# Reshaping a minibinder against a thioesterase

We begin with a 93-residue minibinder whose sheet rests against a thioesterase, touching strand, helix and loop. None of these binders has been made or tested, so every structure and binding effect is a prediction.

Our target: MRPGSVDRWPFSFLDTIRYGDLDANRHLNNVVYLQFFEDARIAYVASLVPGRDVAESDGFGVIFAEAHINYRAPAFYEETIRTWIRPFALRRSSFRMAFRMVAEGDGRLLAEGWGALVGYDYAAGRAAPLADELVAALRRAGAADSEIDALSDLHEHPSQPAPPAPPTPTPPPAPRDPLPNLEA

Our starting binder: SEPVYMTVEVELRDAPALDALSKKEKKALKKEFKDRIKAAAGEDLKVSVVLKRAGKGIVVNIYAETEDEDAFRAAAAKEFSGDDVKAVRITAQ

Co-folded model of the target and the binder:
């Protein structure tokens, strides 16, 4: 199995599309996909390092630096979207999260891509290395293993029906390839 | 020994929709559930809380690190067995 190719992702989070999330064509507004990705990212980090709440801004910090998204299908009012998350490309001051957004009701792949997160000292207002606890948690989740095949894999995977209930965040083993760089 | 990473999903009974809560109300709800699980399972428990939409209701996701999975499961199940809870699910990561 190629290192970036995963049959099962370690974490998912559900969002439901509201009327206010729609664009003029009655499809999920393209910017709301990024908000659902944010919801899933916040929940995932909370699950990795309990007791350190990066979403509440006063200590343990990352900042979202980069998003890459492919829109695969429209989504509609009252659909539930499952956003699957897998971390990869761990470096001292940054890491990436791959995502796939799937309509829970029928398994349509709605969007996929990745984002980059950078260590950030909110008290000082500047970039910083990732916190040691987060680095340790991301290593347990396999984020150091590979990123190149994961990016290739995202381009090759129209998804099948709704994925299973959330696993523990233990990603499959992968080799440690060099990563496309996010400047920190 | 090695810590165990636990998830508790608490579906609230008769809660308002998540989107109807202000930022301050969401913070208070998260603090309430953080305080409840710590009181039940240990004041030193490392805990984070995330709120999730559940149709027109709320699911409270509690993430915790524990040294004793069985004791944590028992404490969480007992704490979230009351009338304010529609359903609870407790899993190890």
């Amino acid at each position: 199995m190629r290192p970036g190719s995963v049959d099962r992702w370690p974490f998912s989070f559900l969002d439901t599309i509201r009327y206010g999330d729609l664009d003029a064509n009655r499809h999920l507004n393209n910017v709301v996909y990024l908000q659902f990705f944010e919801d899933a990212r916040i929940a995932y980090v909370a699950s990795l390092v309990p007791g350190r709440d990066v979403a509440e801004s006063d200590g343990f910090g990352v900042i979202f630096a980069e998003a890459h998204i492919n829109y695969r299908a429209p989504a509609f009012y009252e659909e539930t979207i499952r956003t699957w998350i897998r971390p990869f490309a761990l470096r001292r001051s940054s890491f990436r999260m791959a995502f796939r957004m799937v309509a829970e009701g029928d398994g349509r792949l709605l969007a996929e891509g990745w984002g980059a997160l950078v260590g950030y000292d909110y008290a000082a207002g500047r970039a910083a290395p990732l916190a040691d606890e987060l680095v340790a948690a991301l290593r347990r989740a396999g984020a150091a293993d590979s990123e190149i095949d994961a990016l290739s894999d995202l381009h090759e995977h129209p998804s099948q029906p709704a994925p299973p209930a959330p696993p523990t965040p233990t990603p499959p083993p992968a080799p440690r390839d060099p990563l496309p760089n996010l400047e920190a | 020994s090695e810590p165990v990473y636990m998830t508790v999903e608490v579906e609230l009974r008769d809660a308002p929709a998540l989107d109807a809560l202000s930022k301050k109300e969401k913070k208070a709800l998260k603090k309430e559930f953080k305080d409840r699980i710590k009181a039940a399972a240990g004041e030193d428990l490392k805990v984070s809380v995330v709120l999730k939409r559940a149709g027109k209701g709320i699911v409270v996701n509690i993430y915790a690190e524990t040294e004793d999975e069985d004791a944590f499961r028992a404490a969480a199940a007992k704490e979230f067995s009351g009338d304010d809870v529609k359903a609870v699910r407790i899993t190890a990561q």

The binder's second strand runs through the interface. Its V47 and S48 hydrogen-bond to the backbone of target G51, and S48 also leans on target A46. Binder V50 sits against target F13 and A43, binder K52 against F13, and binder R53 forms a salt bridge with target D15 while lying beside the target's positively charged R18.

Around that strand, binder Y5 meets target P50 and R140, binder Y63 covers target A46 and S47, and binder D19 pairs with target R18. We compare each mutant with the best design so far, which we call the reference.

## K30→A and Q93→E

Once we make K30→A and Q93→E, binding is expected to fall far below that of the starting design. Binder K30 has no lasting contact, while Q93 hydrogen-bonds to the backbone of target S47. Glutamate lacks glutamine's hydrogen-bond donor, but the mutant cannot be placed reliably, and we cannot tell which change is responsible.

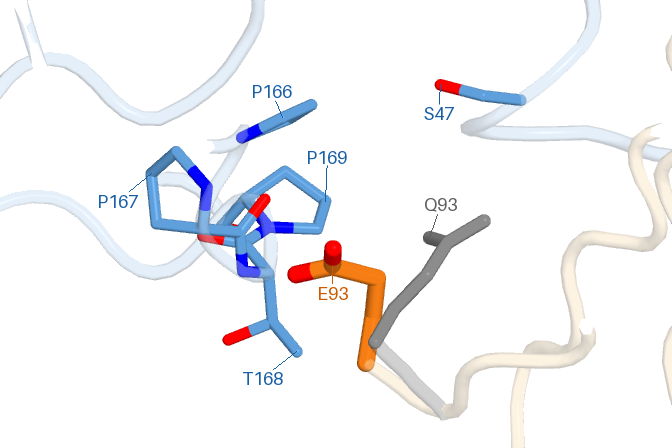
Q93→E, overlaid on the earlier pose near target S47 and P166 to P169, with the old side chain gray, the new one orange and target residues blue. Dashes in these pictures mark polar contacts in a single prediction; the text goes by what most predictions agree on, which may be fewer bonds.

## F33→Y and K52→A

What F33→Y and K52→A do, basically, is boost predicted binding by a wide margin. Binder position 33, in the first helix, has no lasting target contact either way. At 52, alanine still rests on target F13, and perhaps a methyl group suits that ring better than a long, charged lysine, though the two changes share the credit.

Elsewhere, binder E9 gains a salt bridge to target R82, binder K46 settles on target P50, and the backbone of binder G55 bonds to target T16. Binder S48 leaves target A46, and Q93 loses its backbone partner. This mutant becomes our reference.

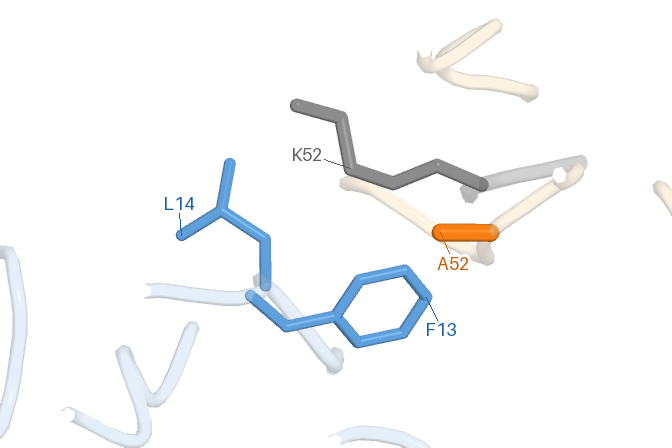
K52→A beside target F13 and L14.

## K23→R and A54→L

The binder bearing K23→R and A54→L is predicted to perform like the reference, which we keep. Neither residue at helix position 23 engages the target steadily. Binder A54 only grazes target T16, whereas leucine reaches target T80, so here an added contact brings no evident gain.

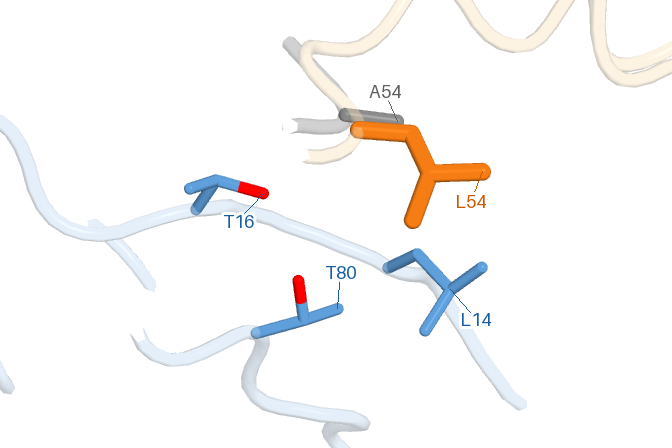
A54→L with target L14, T16 and T80.

## K46→V and V85→L

All told, the mutant with K46→V and V85→L is modelled to bind far more weakly. Valine keeps lysine's contact with target P50, and binder position 85 stays out of the interface. Although binder K56 gains a salt bridge to target E78, binder V47 loses its backbone bond to target G51, and binder V50 leaves target A43. Either loop change might be unsettling the second strand.

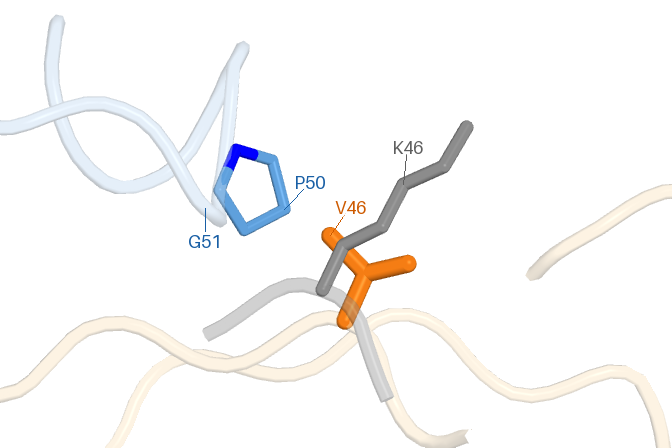
K46→V beside target P50 and G51.

## R89→K and Q93→E

With R89→K and Q93→E in place, binding is expected to stay level. Lysine removes the close approach of binder R89 to the like-charged target R82, while glutamate gives up a hydrogen bond to target S47 and just brushes target P10. Binder E9 and N61 also lose their contacts with target R82 and F13, respectively.

Since Q93→E is tolerated here, suspicion for the earlier loss shifts toward K30→A, although the background differs.

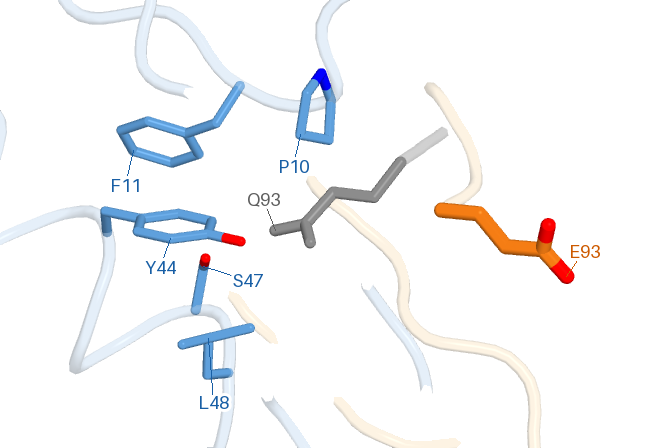
Q93→E among target P10, F11, Y44, S47 and L48.

## E9→I and S48→L

What E9→I and S48→L do is sharply reduce predicted binding. In the reference, binder E9 pairs with target R82, and binder S48 hydrogen-bonds to the backbone of target G51 and R52. Hydrocarbon side chains can do neither job, and no dependable binding arrangement emerges. We have just seen the E9 bridge vanish harmlessly, so serine may be the costlier loss.

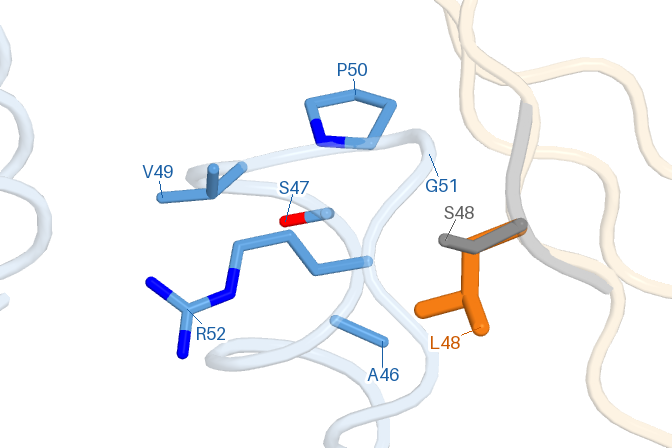
S48→L, overlaid on the earlier pose near target A46, S47, G51 and R52.

## Y63→F and A92→R

The binder bearing Y63→F and A92→R is computed to match the reference. Phenylalanine covers the same target residues as tyrosine, F11, A43, A46 and S47, suggesting that the ring does the work. Binder position 92 makes no lasting contact before or after. Binder G55 gains a backbone bond to target T80, while binder Q93 loses its bond to target S47.

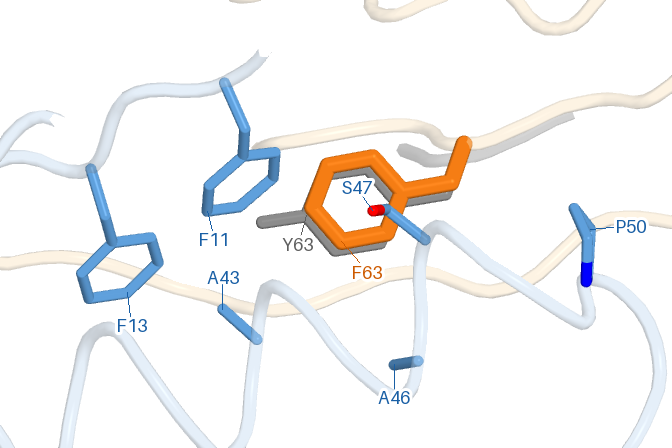
Y63→F with target F11, A43, A46 and S47.

## G55→P and A64→W

Overall, the mutant with G55→P and A64→W is predicted to bind no differently. Proline, which has no backbone NH, trades glycine's hydrogen bond to target T16 for packing against T16 and T80. Tryptophan, for all its bulk, only skims target P50, as alanine does. Binder Y5 and K46 come off P50, but Y5, R89 and Q93 gain packing on target L48, R82 and F11, respectively, perhaps in compensation.

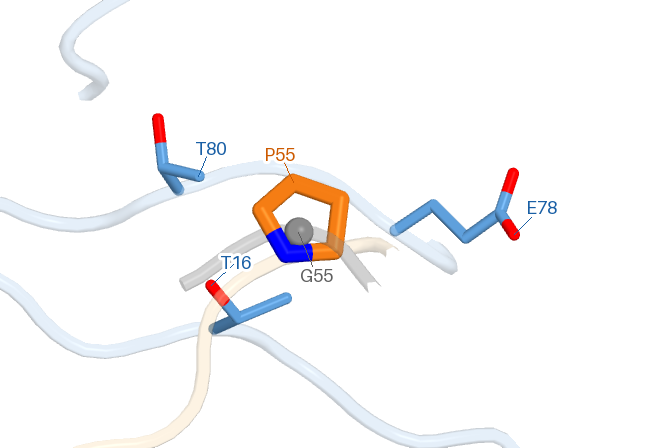
G55→P near target T16, E78 and T80.

## A52→I and A64→M

Once we introduce A52→I and A64→M, binding is expected to drop steeply. Binder A52 lies against target F13 and A64 hardly reaches target P50, but the mutant's placement is too uncertain to read new contacts. Since position 64 has accepted tryptophan, the likelier explanation is that branched isoleucine crowds F13.

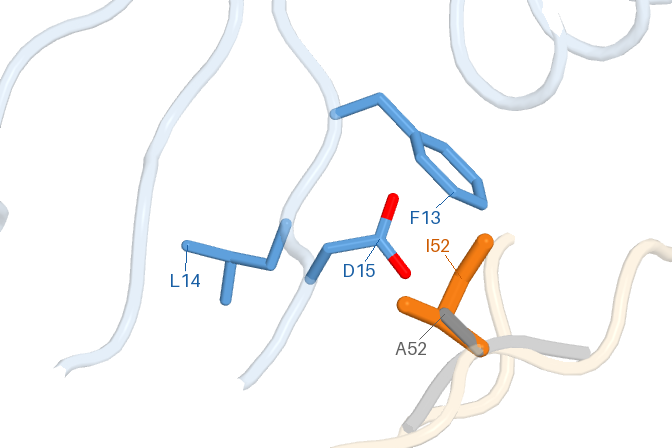
A52→I, overlaid on the earlier pose beside target F13, L14 and D15.

## K46→E and V47→L

What K46→E and V47→L do, essentially, is leave predicted binding as it is. Binder position 46 still rests on target P50 despite the charge reversal. Leucine preserves valine's bond to target G51, which makes sense because that bond joins backbone to backbone.

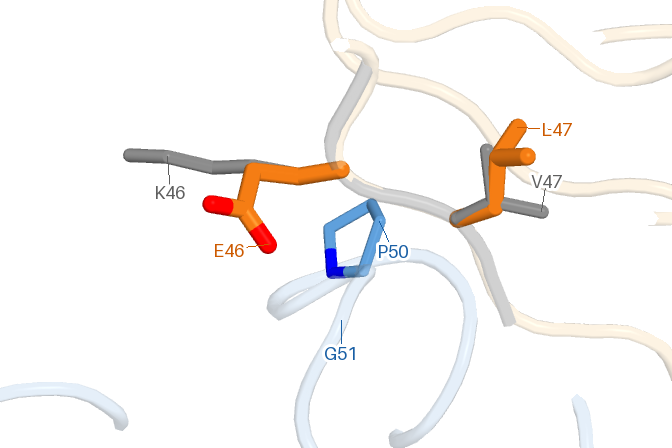
K46→E and V47→L beside target P50 and G51.

## Y63→F and A87→E

The binder carrying Y63→F and A87→E is expected to do about as well as the reference. Again the ring keeps its target partners, and binder position 87 has no steady partner with either side chain. Binder K56 picks up target E78 while binder V50 slips off target A43, so that slip alone seems not to explain the loss with K46→V and V85→L.

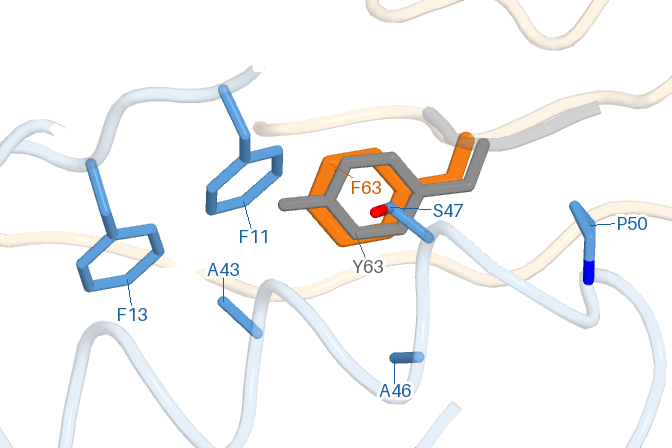
Y63→F amid target F11, F13, A43, A46 and S47.

## K46→R and L51→F

All told, K46→R and L51→F make no clear difference to modelled binding. Where lysine rests on target P50, arginine bonds to its backbone and bridges to target E133, but also approaches the target's positive R52. Binder position 51 still only grazes target F13.

Further gains, including a bridge from binder R53 to target D21, may be offset as binder E65 nears the like-charged E133 and binder E9 and N61 lose their partners.

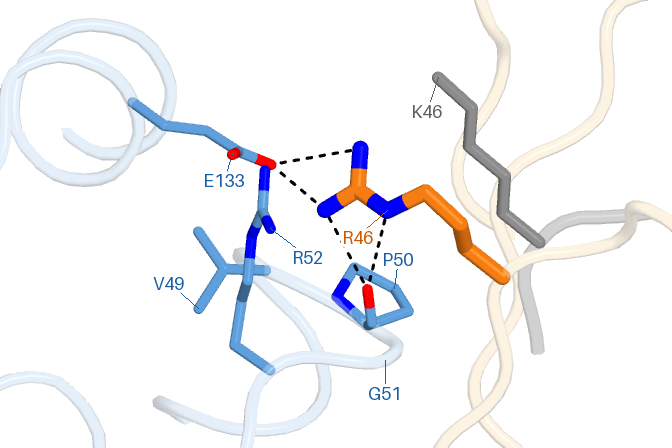
K46→R with target P50, R52 and E133.

## K46→S and Y63→F

With K46→S and Y63→F, binding is expected to hold steady. Even little serine maintains the contact with target P50, and phenylalanine again fills tyrosine's place. Binder V50 loses touch with target A43, at no apparent cost.

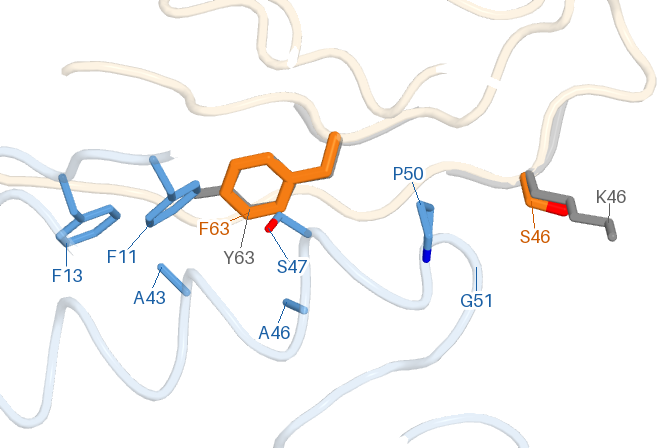
Y63→F and K46→S with target F11, A43, A46, S47 and P50.

## Y5→A and K46→Q

What Y5→A and K46→Q do is leave computed binding about where it is. Alanine gives up tyrosine's packing on target P50 and R140 and its hydrogen bond to R140, merely brushing target S47. Glutamine loosens the contact with P50 too. Other binder residues may compensate: P3 settles on R140, and E65 lies against P50 while forming a salt bridge with R140.

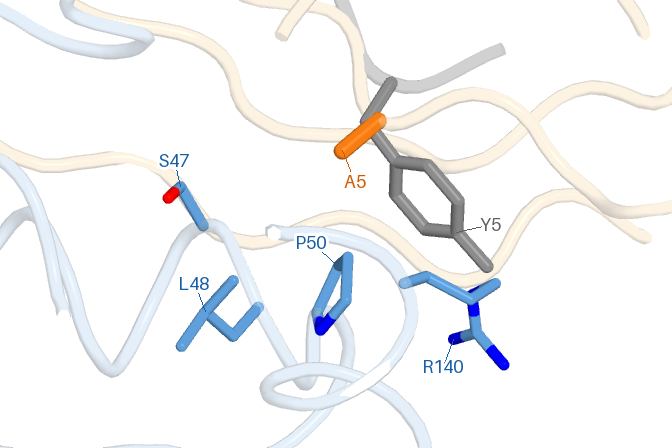
Y5→A near target S47, L48, P50 and R140.

## A54→L and V59→Q

The binder bearing A54→L and V59→Q is predicted to outperform the reference, and it takes over that role. Where alanine grazes only target T16, leucine lightly touches target L14, T16, R18 and T80. Binder position 59, previously without a steady contact, now just reaches L14. Binder Q93 regains the backbone of target S47, and binder N61 leaves target F13.

A54→L brings no gain alongside K23→R, so glutamine or the combination may matter. These faint contacts do not really explain the improvement.

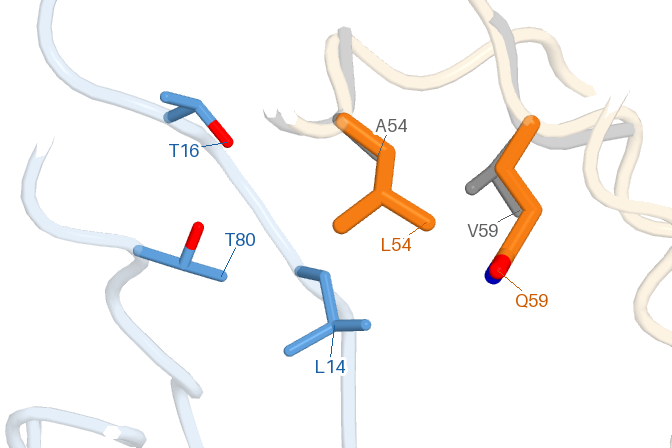
A54→L and V59→Q beside target L14, T16 and T80.

## L18→F and L51→R

All told, the mutant with L18→F and L51→R is predicted to bind far more weakly, so the reference stands. Binder L18 and L51 only skim target R18 and F13, respectively, and the mutant finds no convincing position on the target. Position 51 has accepted phenylalanine, so charge there may disturb nonpolar packing, though we cannot rule out L18→F.

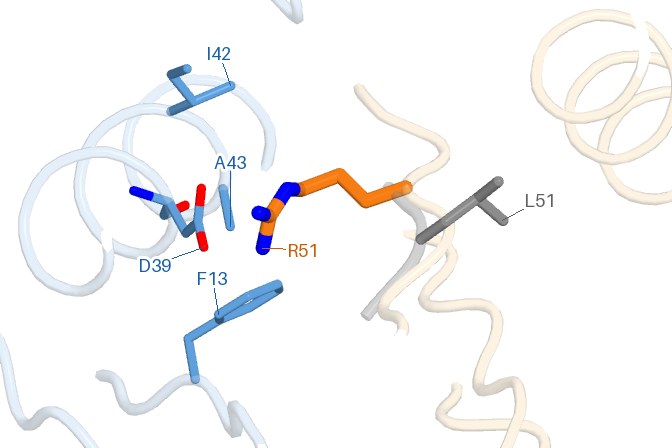
L51→R, overlaid on the earlier pose near target F13, D39, I42 and A43.

## What this target wants

Our best design carries F33→Y, K52→A, A54→L and V59→Q. It is predicted to bind far better than the start, with a confidently modelled interface.

Its sequence: SEPVYMTVEVELRDAPALDALSKKEKKALKKEYKDRIKAAAGEDLKVSVVLARLGKGIQVNIYAETEDEDAFRAAAAKEFSGDDVKAVRITAQ

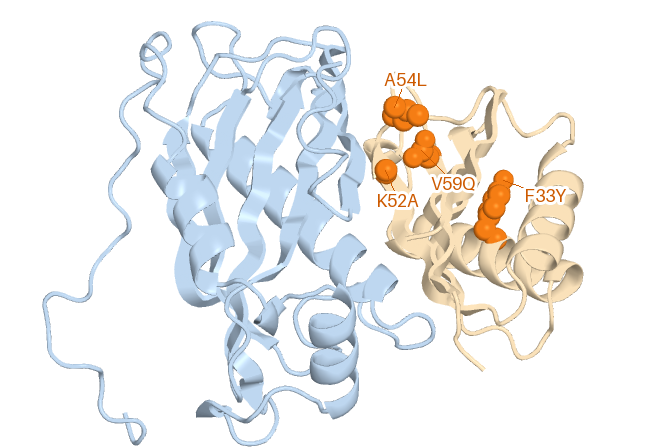
The whole final complex, with the target pale blue, the binder pale orange and side chains that differ from the start as orange spheres.

The predictions favor a second strand fastened by hydrogen bonds at both ends. At one end, the binder's V47 backbone and small, polar S48 hold the target's G51 and R52 loop. At the other, the backbones of binder R53 and G55 bond to target T16, and the positive R53 side chain pairs with target D15 and D21. Between them, compact, nonpolar binder V50 and A52 meet target F13. For V50 and R53, which we never vary, the evidence is contacts alone.

Beside the strand, the models suggest keeping an aromatic ring at binder position 63, tyrosine or phenylalanine, over target F11, A43, A46 and S47. Binder positions 5 and 93 look more forgiving, and 46 accepts varied polar or charged side chains.

They argue against leucine at binder position 48, isoleucine at 52, arginine at 51, valine at 46 and alanine at 30. Each comes with a second change, however, so these warnings are inferences, and the partner changes deserve caution too.